# A minibinder against bacteriophage lambda head decoration protein D

The starting design is a 77-residue helical minibinder that lays its second and third helices across strands and loops of its target, bacteriophage lambda head decoration protein D from Oceanospirillales. All structures and outcomes here are computed, and none rests on measurement.

Target sequence: MPQLNTTQAGIAAYENTTSFTDEPLFTGERQQHTDKGTFAAEQDLPAHTVLARDASGNLVPAEHGGEGTLGTPVAISMVAVKTGEAETADAPCYWGGCFNPNRLYWHESYDDLDKKLAAFGEASTSNIAIKAMR

Starting binder: MSLEELLEQFLRNYYNEDIADEYFNEIWPEIAEKLSKEKRDQISDILMEVITEIQSGSATEEGVREAIRKIQEILQQ

Predicted starting complex, target first:
Amino acid sequence: MPQLNTTQAGIAAYENTTSFTDEPLFTGERQQHTDKGTFAAEQDLPAHTVLARDASGNLVPAEHGGEGTLGTPVAISMVAVKTGEAETADAPCYWGGCFNPNRLYWHESYDDLDKKLAAFGEASTSNIAIKAMR
Amino acid sequence: MSLEELLEQFLRNYYNEDIADEYFNEIWPEIAEKLSKEKRDQISDILMEVITEIQSGSATEEGVREAIRKIQEILQQ
């Protein structure tokens, strides 16, 4: 069976980062909640990207300190997501659960752990929590 | 290759996130376009549940085979 060769560019973009593949994705007992989400056009995002809504309400990478709703994460992509030049698209997302920050993909503005831990606010007000293993 | 065979390949490689990404970005949209909304929603729910199990490390071969069976039943309705 022929292999699709669509993934080679991703490795070249990474700096010398340590793999955290031994750590679990989920770090708490909060049940996962999954549903589709609508992604903005022109996205090329890895799995487990932390997402916020743009001005039109479509999902894009959340930005720490971002303008308007961009600074308020709401979801995490379950899979990698590519959208076309003018086309939004639905893709599976986590809308609830407790996640290991080391297993998520963060916009570069989340440049330290404290920002990641605080991204979804207090656990009592959000369906998603971030909790490091230790 | 049939849809059922693609789903089986995808689900048997349930430890490999790259195959899940390929499925949802390149394969599933073409298949979903041909299904009724009801069937598409039912199958999407099954897939999201099984992907969650894969990503939590709790997926089993038995669970994956049951998901395939459920999808096959939906496709034959």

Binder helix 2 meets target Val79, Ala80, Pro92 and Arg103. Helix 3 covers target Met78 and nearby residues, including Phe26, Thr34, His48 and Tyr94.

1. Glu22Asn + Met48Val + Ile51Leu changes three binder positions. Glu22 has no lasting target contact, Met48 lies against target Thr34, Asp35, Met78 and Pro92, and Ile51 also touches Met78. The predicted binding verdict is much worsened. The variant cannot be placed reliably. Valine may be too short to replace methionine, but the three effects cannot be separated.

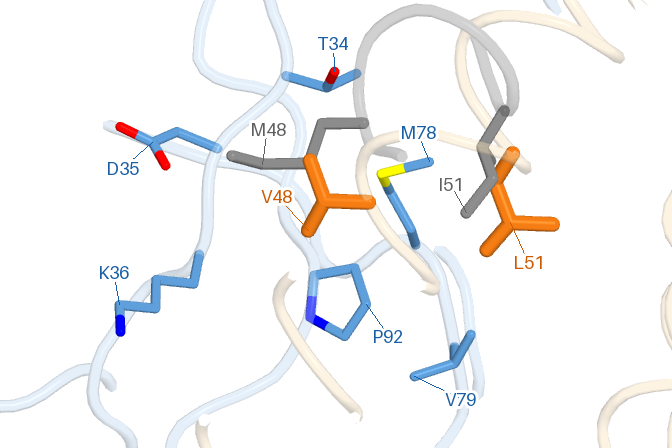
Met48Val and Ile51Leu near target Thr34, Met78 and Pro92, with old side chains gray, new ones orange and target residues blue. Here and below, any dashes link polar atoms that lie close in one sampled model; the text counts only contacts that most of the models share.

2. Gln55Phe replaces a glutamine that touches target Leu25 and hydrogen-bonds to His48, Tyr94 and the Met78 backbone. The expected effect on affinity is strongly detrimental. No dependable pose emerges, plausibly because a bulky phenyl ring cannot supply the amide's hydrogen bonds.

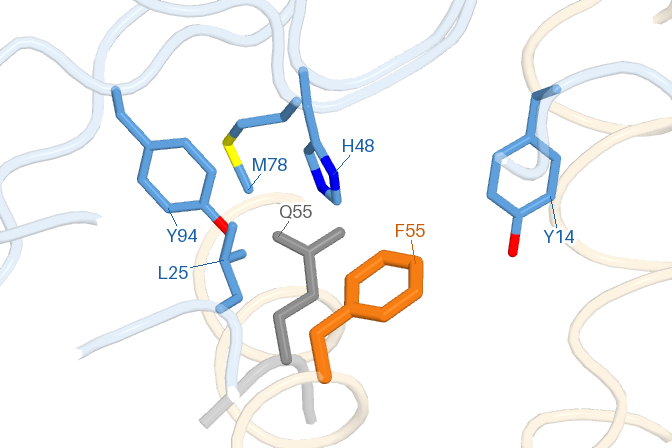
Gln55Phe beside target Leu25, His48, Met78 and Tyr94.

3. Asp21Tyr alters a helix 2 residue that rests on target Ala80 and hydrogen-bonds to its backbone. This variant is predicted to bind far less tightly than the best design so far. The binder shifts, and the tyrosine meets target Ala47 instead. Its ring probably cannot fit where the short aspartate reaches the backbone.

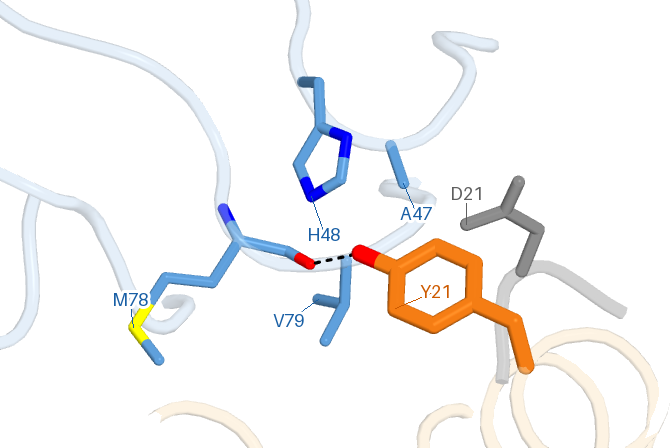
Asp21Tyr near target Ala47 and Val79, with the old binder overlaid on the new pose.

4. Glu17Trp replaces the binder's salt-bridge partner for target Arg103. Judged against the best design so far, the modelled hold on the target is much looser. The variant has no well-defined position, and both the lost charge pairing and the indole's bulk could contribute.

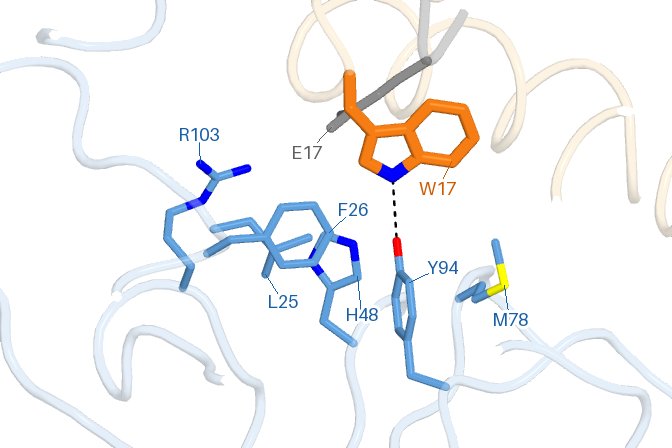
Glu17Trp with target Phe26, His48 and Arg103.

5. Glu17Gln + Asn25Phe + Ile51Asn changes residues that, respectively, pair with target Arg103, hydrogen-bond to the Ala80 backbone and touch Met78. As far as binding goes, the combination is predicted to be highly detrimental. Its placement is too uncertain to assign contacts. It removes a charge, a hydrogen-bonding group and a hydrophobic side chain from their sites, any of which could matter.

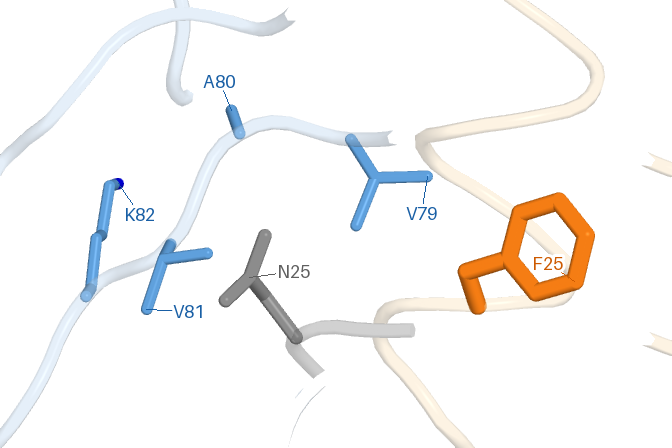
Asn25Phe near target Val79, Ala80 and Lys82, with the variant overlaid on the earlier pose.

6. Phe24Leu + Ile51Phe + Thr52Ile involves both contact helices. Binder Phe24 sits on target Val79 and Pro92, Ile51 on Met78, and Thr52 on Phe26, Gln32 and Tyr94. The computed verdict on binding is worsened. In a shifted pose, Leu24 keeps only Val79, Phe51 stays on Met78, and Ile52 meets Gln32 and Thr34. New contacts appear, including a salt bridge from binder Asp45 to target Lys36, but binder Gln55 loses its bond to the Met78 backbone. The gains apparently do not repay the losses.

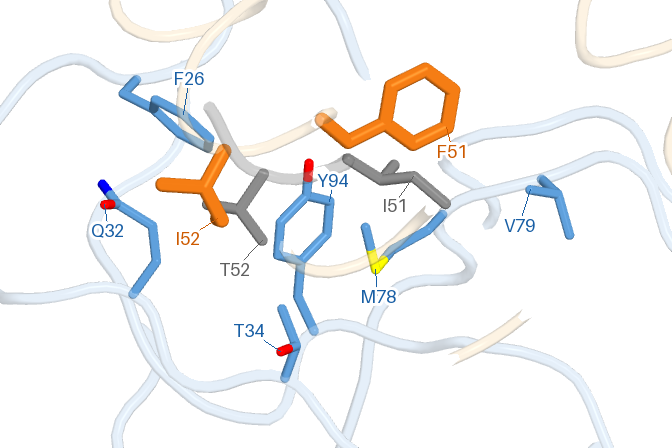
Thr52Ile and Ile51Phe beside target Gln32, Thr34 and Met78.

7. Met48Arg swaps the methionine lying among target Thr34, Asp35, Met78 and Pro92. The predicted effect on affinity is severely detrimental, so the starting design is still the best design so far. No reliable pose is found. Burying a charge against methionine and proline is likely costly, even with Asp35 nearby.

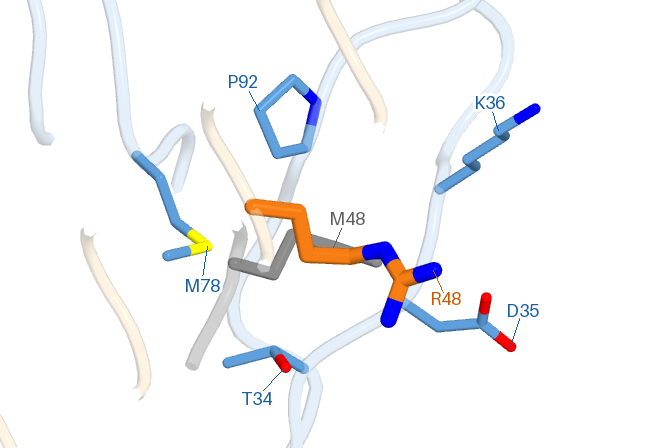
Met48Arg among target Thr34, Asp35, Met78 and Pro92.

8. Asp41Ser changes a helix 3 residue with no persistent target contact. The variant is predicted to bind more tightly than the best design so far and is carried forward. Ser41 hydrogen-bonds to target Lys36 through both side chain and backbone. The pose shifts, bringing binder Trp28 onto target Val79, Val81 and Ala91, while binder Asp21 and Phe24 lose packing. Removing a negative charge near target Asp90 may also help.

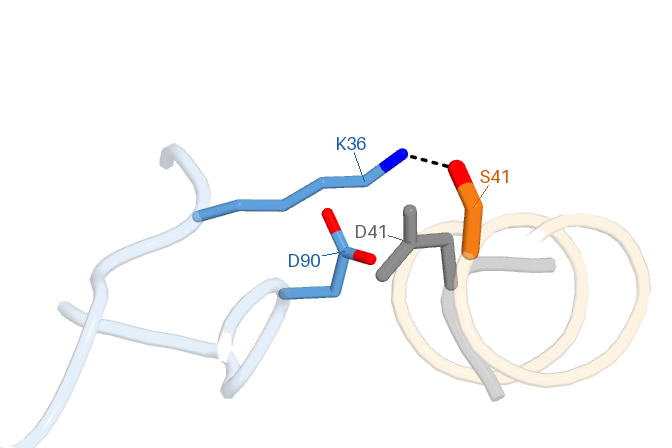
Asp41Ser near target Lys36 and Asp90, with the old binder overlaid on the new pose.

9. Thr52Val replaces a threonine that now only grazes target Phe26, Gln32, Thr34, Met78 and Tyr94. Against the best design so far, the predicted hold is looser. Val52 settles against Tyr94. The two side chains are similar in size, which suggests that a hydroxyl suits this partly polar spot better than a methyl.

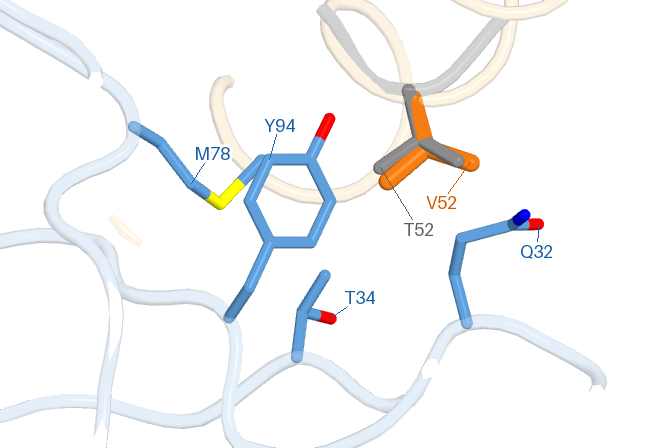
Thr52Val beside target Gln32, Thr34 and Tyr94.

10. Lys37Arg exchanges the basic residue paired with target Asp90. For binding, the substitution is expected to be neutral, and it is not kept. Arg37 makes the same salt bridge, and binder Arg40 gains contact with target Thr88. Either positive side chain seems to serve.

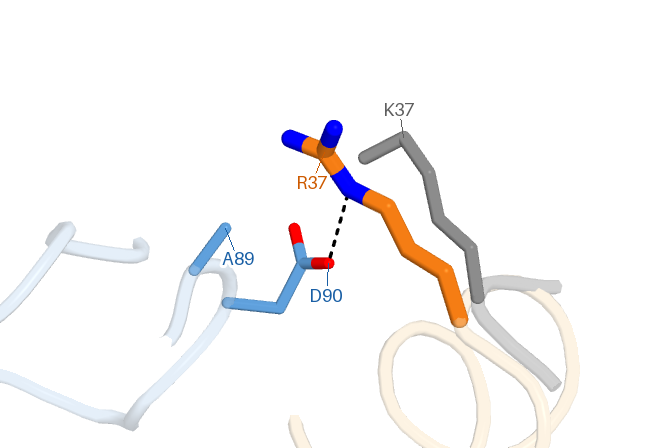
Lys37Arg near target Ala89 and Asp90.

11. Asn25Ser + Pro29Leu + Gln55Asn alters three contacts. Binder Asn25 touches target Ala80, Pro29 touches Lys82, and Gln55 lies against Leu25 and Phe26 while hydrogen-bonding to His48 and Tyr94. The predicted binding verdict is improved, and all three are carried forward. Ser25 contacts target Val79 and Ala80 and bonds to the Ala80 backbone, while Leu29 spans Ala80, Val81 and Lys82. Asn55 gives up the His48 bond but keeps its other contacts, and binder Trp28 leaves Val81. A closer fit along helix 2 may explain the gain, though no substitution is tested alone.

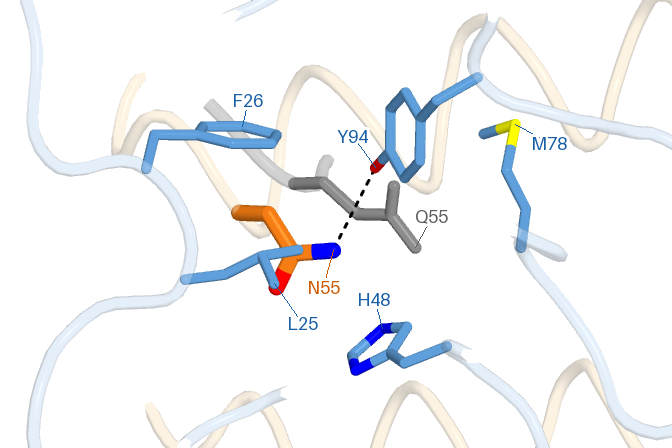
Gln55Asn beside target Leu25, Phe26, His48 and Tyr94.

12. Ile19Trp enlarges a helix 2 residue that has no regular target partner. Essentially no effect on affinity is expected, and Ile19 stays. The tryptophan finds no partner either, which probably explains the result, although binder Ser25 loses its contact with target Val79.

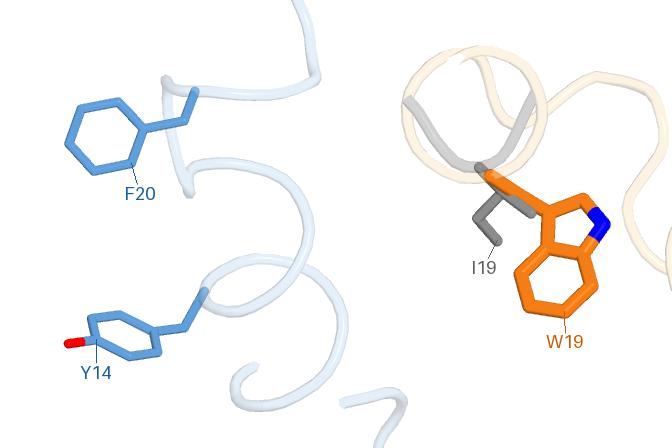
Ile19Trp with target Tyr14 and Phe20.

13. Glu26Tyr replaces another helix 2 residue without a sustained contact. The variant is predicted to bind about as tightly as the best design so far and is not adopted. Tyr26 only brushes target Ala9, presumably burying too little surface to matter.

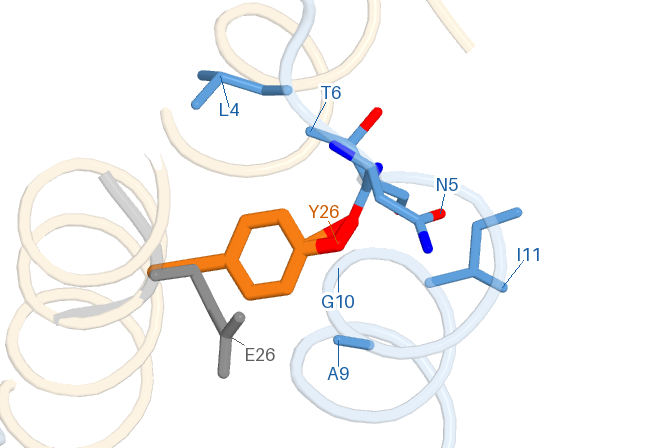
Glu26Tyr near target Ala9, Gly10 and Ile11.

14. Ser44Val changes a helix 3 serine that hydrogen-bonds to the backbone of target Asp90. Judged against the best design so far, the modelled hold is firmer, and Val44 is carried forward. It nestles against target Lys36 and Pro92. As the pose adjusts, binder Trp28 gains target Thr88 and binder Met48 leaves Lys36. Nonpolar contact with the proline ring and the lysine's carbon chain seems worth more than the hydrogen bond.

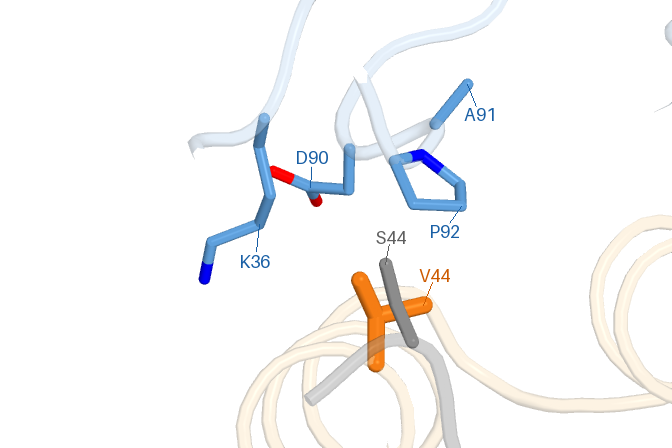
Ser44Val among target Lys36, Asp90 and Pro92.

15. Ile71Val trims a helix 4 residue that sits away from the target. As far as binding goes, it is predicted to be neutral, and Ile71 is retained. Valine makes no contact either, so the missing carbon probably has little bearing on the interface.

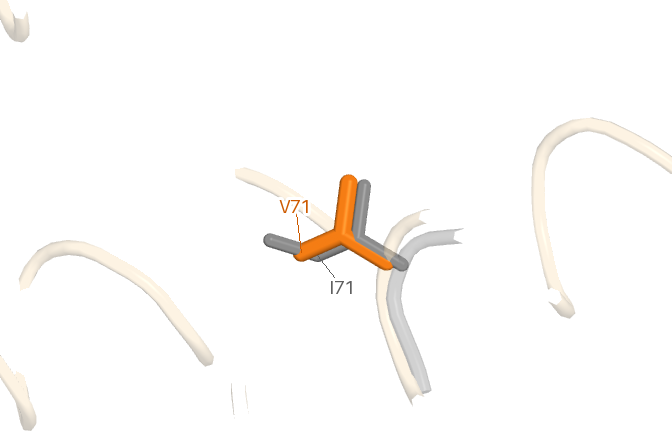
Ile71Val, with no target residue close enough to draw.

16. Asp18Asn + Ser25Val + Ile51Phe changes three interface residues. Binder Asp18 forms a salt bridge with target Arg103, Ser25 touches Val79 and bonds to the Ala80 backbone, and Ile51 rests on Met78. The computed binding verdict is greatly worsened. Asn18 scarcely reaches Arg103, Val25 touches Ala80 and Lys82 without the hydrogen bond, and Phe51 covers Met78 and Val79. In the shifted pose, binder Arg40 and Thr52 gain contacts while Phe24 and Trp28 lose some packing. Lost polar bonds and crowding by phenylalanine are both plausible causes.

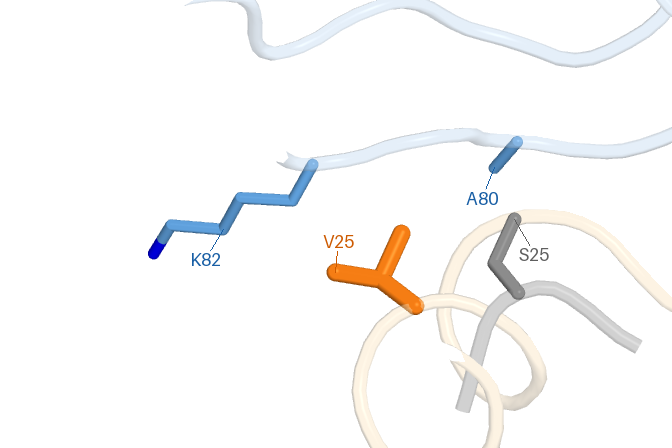
Ser25Val near target Ala80 and Lys82, with the old binder overlaid on the new pose.

The best design overall comes from step 14 and carries Asn25Ser + Pro29Leu + Asp41Ser + Ser44Val + Gln55Asn. It is predicted to bind far better than the start, with a confidently modelled interface.

Final binder: MSLEELLEQFLRNYYNEDIADEYFSEIWLEIAEKLSKEKRSQIVDILMEVITEINSGSATEEGVREAIRKIQEILQQ

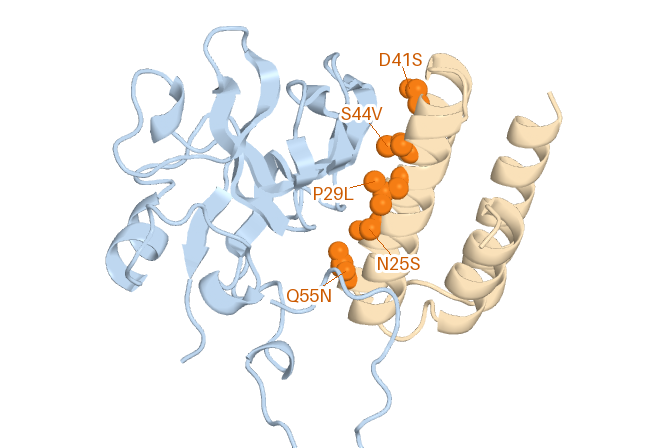
The final complex, with the target pale blue, the binder pale orange and side chains that differ from the start as orange spheres.

The predictions favor a hydrophobic center over target Met78, Val79 and Pro92, supplied by aromatic Phe24 and Trp28 and aliphatic Val44, Met48 and Ile51 of the binder. Leu29 extends this packing to target Lys82.

Around that center they favor compact polar side chains: binder Ser25 for the target's Ala80 backbone, Ser41 for Lys36, and an amide at position 55 for Gln32 and Tyr94. Binder Asp18 and Asp45 pair with target Arg103 and Lys36, respectively, and binder Arg40 bonds to the Ala89 backbone.

The predictions disfavor arginine at binder position 48, valine in place of Thr52, and the aromatic residues tried at 17, 21 and 55. Every replacement of Ile51 also fares worse, though always alongside other substitutions. The changes tried at 19, 26, 37 and 71 offer no expected gain.